User: An aspartate in one loop of the target is touched by both chains of this antibody Fv. The target is an ABC transporter ATP-binding domain protein from Streptococcus urinalis, possibly just one domain of it.

Target: MFFQAMMDDYAENPRLFILSTHLIQEVENYLTHVIMLKEGQVFLNESIEVVQAKSIKVQQANVSDRNIIGKKQLGSFEEYYLFDDISEDDQELILANGGKLDHYDLQTLFNYLMEV

Starting design: VH: QVQLTESGPGLVAPSQSLSITCTVSGFSYNIQPSHWVRQPPGKGLEWLVVIWFPGDTDYNSALKSRLSISKDNSKSQVFLKMNSLQTDDTAMYYCARGSYMGYWGQGTTLTVSS VL: DIELTQSPATLSVTPGDSVSLSCRASQSVQAYLHWYQQKSHESPRLLIKYASTSESGIPSRFSGSGSGTDFTLSINSVETEDFGMYFCQQSYNFPYTFGGGTKLEIK

How do they meet?

Expert: That aspartate, target D65, touches VH W52 and hydrogen-bonds to VL Y50 and VL S91. VH I31 and VH F53 cover a hydrophobic patch that includes target F43 and L113. Every structure and binding verdict here comes from computation, not experiment. Numbering is sequential along each chain, and binder residues carry VH or VL, while unprefixed residues are the target's.

User: Where does VH P54I + VL Y50W stand relative to the start?

Expert: Ahead in predicted binding, so it becomes the running best. In CDR-H2, isoleucine rests against target I69, as proline does. In CDR-L2, tryptophan keeps tyrosine's packing with R66 and D90 but loses its hydrogen bonds to D65 and R66. Isoleucine may suit its hydrophobic neighbour better, but neither replacement is tested alone.

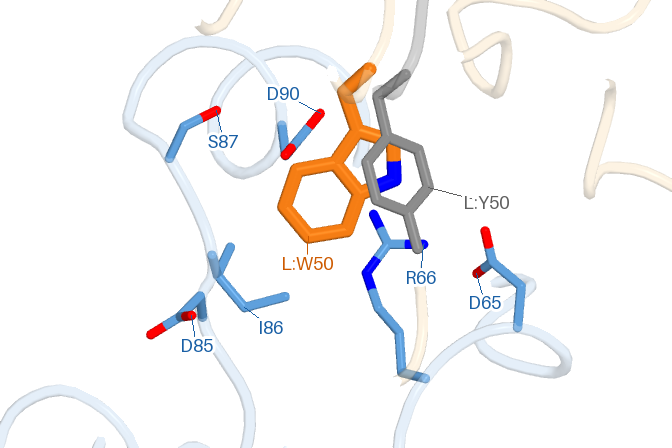
VL Y50W near target D65, R66 and D90, with the old side chain gray, the new one orange and target residues blue. The close-ups each come from a single predicted structure, whose polar contacts are dashed; only those that persist from model to model count as bonds in the text.

User: What's the binding outcome of VH Y100G + VL Y32W?

Expert: A predicted improvement, and both are carried forward. In CDR-H3, tyrosine's hydrogen bond to the target D85 backbone gives way to a backbone-to-backbone bond with D65, perhaps allowed by glycine's flexibility. In CDR-L1, tryptophan preserves the packing and hydrogen bond with N62. VH Y29 also gains a hydrogen bond to E46.

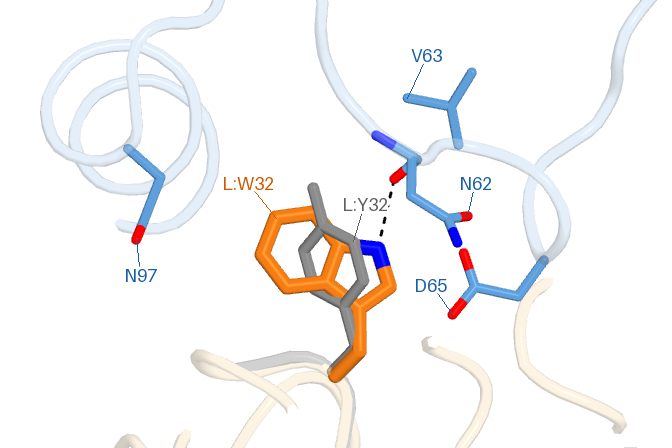
VL Y32W near target N62, D65 and N97, with the old binder laid onto the new pose.

User: Is VH D56E + VH G100Y an improvement or a regression over the running best?

Expert: A predicted regression. Glutamate in CDR-H2 keeps aspartate's salt bridge to target K71, while tyrosine trades the D65 backbone bond for a hydrogen bond to D85. Since the charge pairing survives, losing glycine seems the likelier cause.

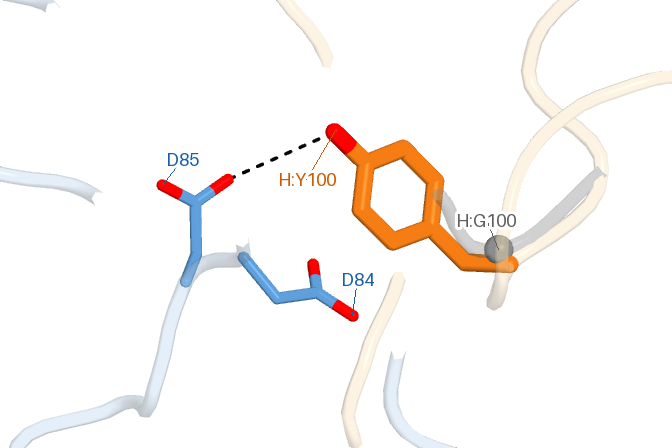
VH G100Y near target D84 and D85, with the old binder laid onto the new pose.

User: Where does VH Y29L + VH W52K stand?

Expert: Behind the running best, as modelled. The CDR-H1 tyrosine lies against target L44, E46 and F83 and hydrogen-bonds to E46 and K54, whereas leucine finds no lasting contact. In CDR-H2, lysine keeps tryptophan's bond to the S64 backbone and its contact with I68, but no longer packs against S64. Either lost ring could matter.

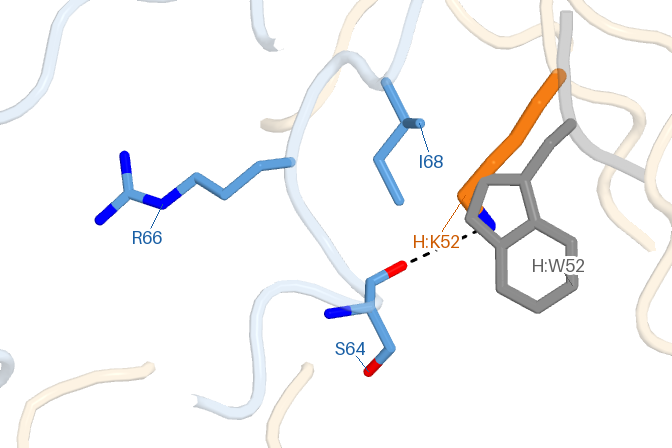
VH W52K near target S64, R66 and I68.

User: What's the outcome of VH I54F + VH G100W?

Expert: A large predicted reduction. In the running best, isoleucine touches target I68, I69 and K71, and glycine bonds to the D65 backbone. The variant cannot be placed reliably, so crowding by the new rings is only a guess.

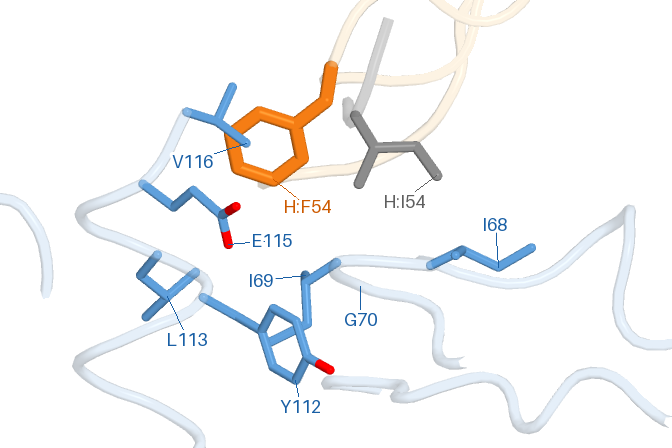
VH I54F near target I68, I69 and V116, with the variant laid onto the earlier pose.

User: Is VH P33Y + VH G98K an improvement or a regression?

Expert: A large computed regression. The CDR-H1 proline sits against target N67, and the CDR-H3 glycine only grazes D65. Bigger residues may not fit beside this loop, but there is no trustworthy pose to confirm that.

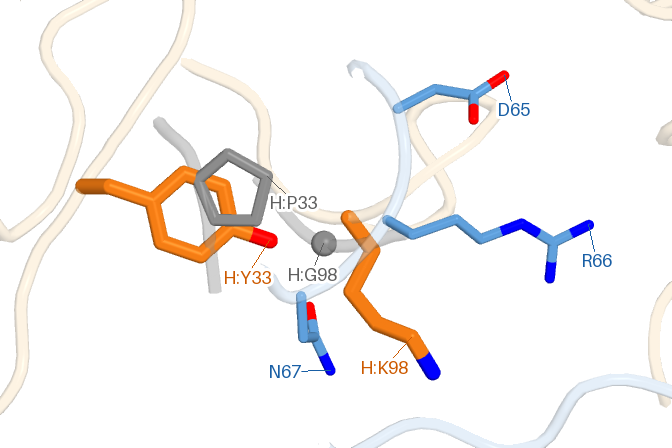
VH P33Y + VH G98K near target D65, R66 and N67, with the variant laid onto the earlier pose.

User: Where does VH P33Y + VL Y92N stand?

Expert: Far behind in predicted binding. Where proline touches target N67, tyrosine spans D65, R66 and N67 and bonds to the D65 backbone. In CDR-L3, asparagine hydrogen-bonds to N62, replacing a backbone bond. Elsewhere, VH Y29 loses its bond to E46 and VH W52 its bond to S64, so the new contacts may come at the expense of the wider fit.

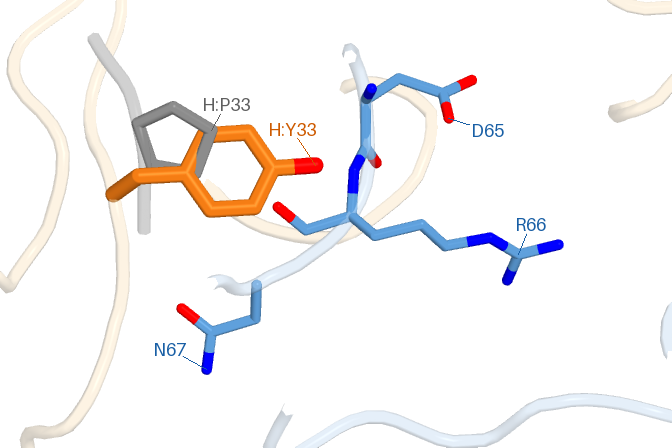
VH P33Y near target D65, R66 and N67.

User: What's the binding outcome of VH Y29R + VH G100I?

Expert: A large reduction is expected. This round removes the ring lying on target L44, E46 and F83, along with the glycine bonded to D65. Arginine could in principle pair with E46, but the variant's pose is too uncertain to read contacts from.

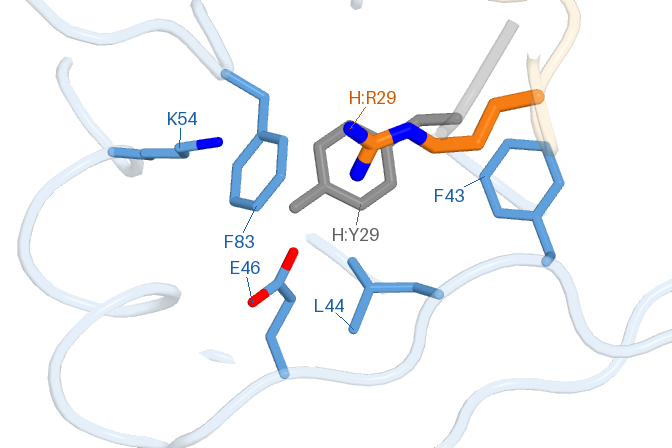
VH Y29R near target L44, E46 and F83, with the variant laid onto the earlier pose.

User: Is VH P33R + VL W32Q an improvement or a regression?

Expert: A predicted regression. Arginine exchanges proline's packing against target N67 for hydrogen bonds with S64, D65 and N67. Glutamine bonds to D65, giving up tryptophan's hold on N62. VH I31 also stops packing against N67 and I69, so the new polar bonds may not repay the lost packing.

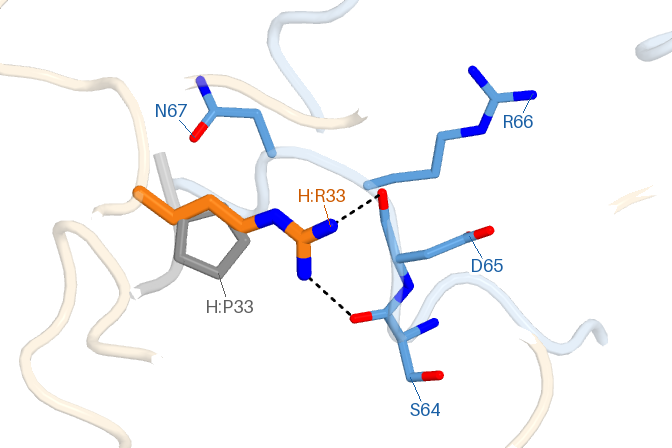
VH P33R near target S64, D65 and N67.

User: Where does VH W52T + VH I54F stand?

Expert: Far behind, by prediction. Threonine, probably too short, retains none of tryptophan's contacts with target S64 and I68. Phenylalanine keeps I69 and reaches V116, but lacks isoleucine's contacts with I68 and K71.

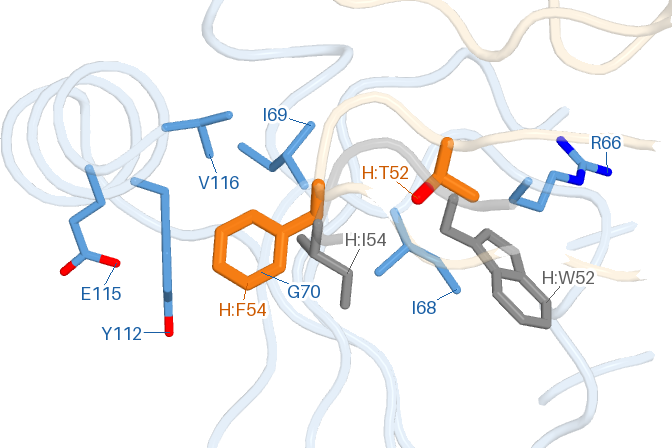
VH W52T + VH I54F near target I68, I69 and V116.

User: What's the outcome of VH W52Y + VL W50Y?

Expert: A predicted improvement, making this the running best. VH Y52 preserves tryptophan's bond to the target S64 backbone and its packing with S64 and I68. Tryptophan at VL 50 by now bonds to D65; the restored tyrosine bonds to both D65 and R66, though it loses I94. VL Y96 gains bonds to the S64 and D65 backbones. The smaller rings may together let this loop settle more snugly.

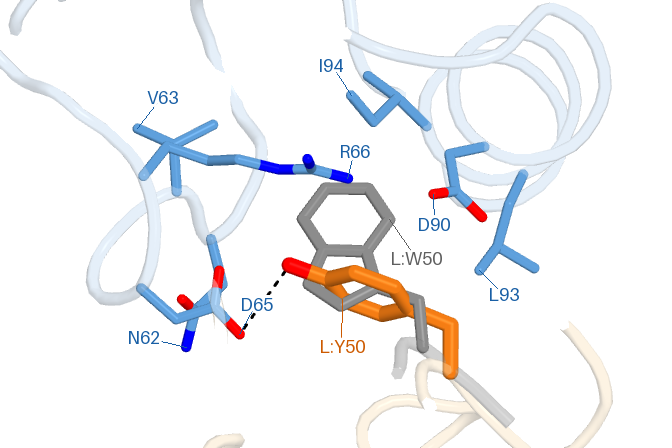
VL W50Y near target D65, R66, D90 and L93.

User: Is VH Y29M + VH Y52P an improvement or a regression?

Expert: A large modelled regression. Methionine lies against target F43, L44 and F83 but lacks tyrosine's hydrogen bond to E46. Proline lets go of S64 and I68. It may also distort CDR-H2, since VH I54 and VH D56 both lose K71.

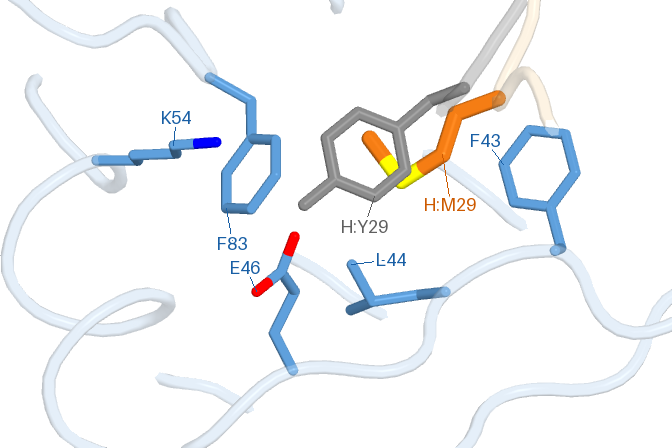
VH Y29M near target F43, L44, E46 and F83.

User: Where does VH D56E + VL Y50R stand?

Expert: Level in predicted binding, so the running best stays. Glutamate maintains the salt bridge to target K71. Arginine replaces tyrosine's hydrogen bonds with salt bridges to D65 and D90, but sits near the positive R66. Attraction and repulsion may roughly cancel.

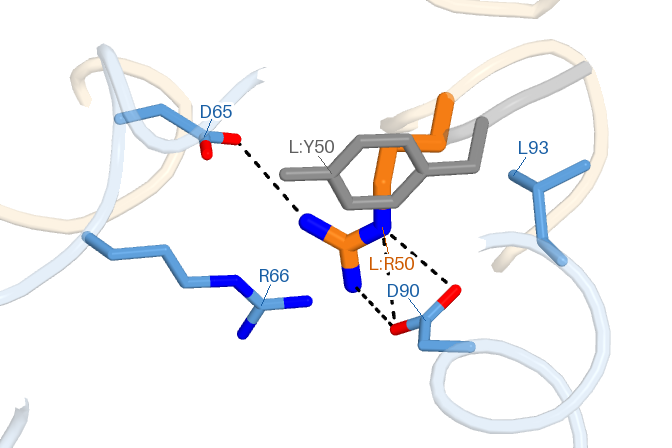
VL Y50R near target D65, R66 and D90.

User: What's the binding outcome of VL Y50I + VL S91T?

Expert: No meaningful shift is predicted, and neither is kept. Isoleucine loses tyrosine's hydrogen bonds and only brushes target R66, D90 and L93. In CDR-L3, threonine drops serine's bond to D65 but adds a backbone bond to S64. The contacts don't explain why these losses cost so little.

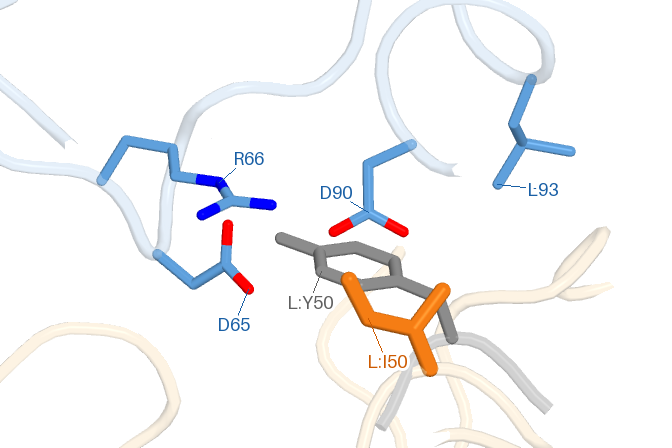
VL Y50I near target R66, D90 and L93.

User: Is VH Q32K + VH I54L an improvement or a regression?

Expert: A large predicted regression. In CDR-H1, glutamine and lysine alike just skim target N67. Leucine touches I69 and G70 instead of I68, I69 and K71, and VH G100 loses its D65 bond. Side-chain branching may matter, though the added charge could too.

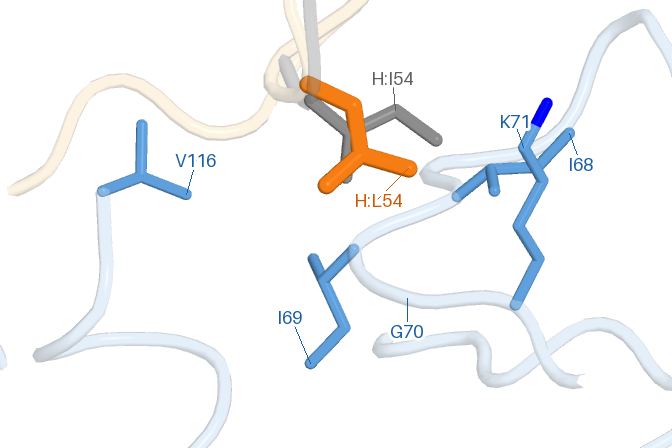
VH I54L near target I68, I69, G70 and K71.

User: Where does VH Y29P + VH I54L stand?

Expert: Far behind, as computed. Proline gives up tyrosine's contacts with target L44, E46 and F83 and scarcely reaches F43. Leucine again trades I68 and K71 for G70, and the VH G100 bond to D65 again disappears. Either replacement could be responsible.

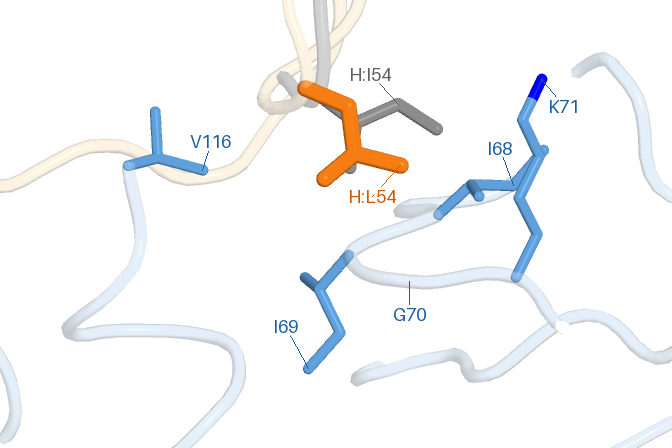
VH I54L beside target I68, I69, G70 and K71.

User: What's the outcome of VH Y29K + VL A31D?

Expert: A predicted reduction. Lysine loses tyrosine's contacts and forms no stable pairing with target E46. In CDR-L1, alanine's contact with L93 gives way to a negative charge near D90, which is probably repulsive.

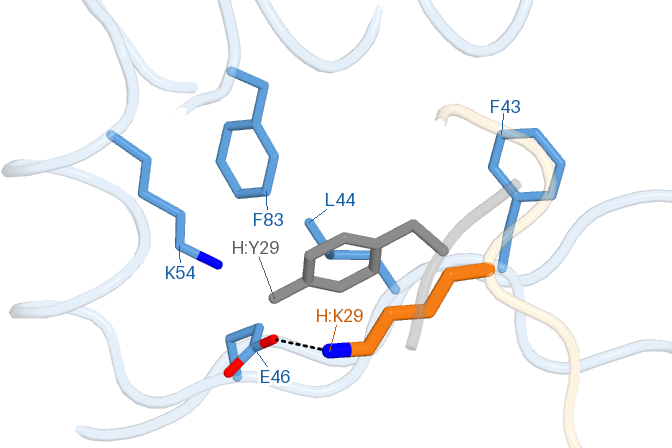
VH Y29K near target L44, E46 and F83.

User: Which design is best overall?

Expert: The one from round 11, predicted to bind far better than the start and modelled with a confident interface. It carries VH W52Y + VH P54I + VH Y100G + VL Y32W, with VL 50 back at tyrosine.

Final design: VH: QVQLTESGPGLVAPSQSLSITCTVSGFSYNIQPSHWVRQPPGKGLEWLVVIYFIGDTDYNSALKSRLSISKDNSKSQVFLKMNSLQTDDTAMYYCARGSGMGYWGQGTTLTVSS VL: DIELTQSPATLSVTPGDSVSLSCRASQSVQAWLHWYQQKSHESPRLLIKYASTSESGIPSRFSGSGSGTDFTLSINSVETEDFGMYFCQQSYNFPYTFGGGTKLEIK

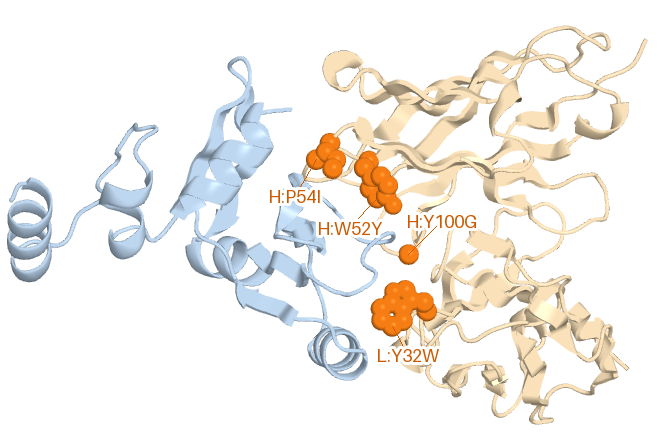
The whole final complex, with the target pale blue, the binder pale orange and side chains that differ from the start as orange spheres.

User: What does this target want from a binder?

Expert: The predictions favor hydrogen bonds along the target's N62 to I68 loop, many to its backbone, with hydrophobic packing on either side. Because the replacements come in pairs, preferences at single positions are inferences.

Along that loop, they favor compact residues at VH P33 and VH G100, and rings that both pack and donate a hydrogen bond at VH Y52 and VL W32. Beside it, they favor tyrosine at VH 29, covering target L44 and F83 while bonding to E46, and isoleucine at VH 54, spanning I68, I69 and K71. VH I31 and VH F53, never varied, cover the hydrophobic patch. Either acidic residue at VH 56 pairs with K71. VL 50 appears tolerant, with tyrosine retained but variants carrying arginine or isoleucine on par.

The predictions argue against bulk at VH 33 or VH 100, losing the aromatic ring at VH 29 or VH 52, leucine or phenylalanine at VH 54, and probably a negative charge beside target D90.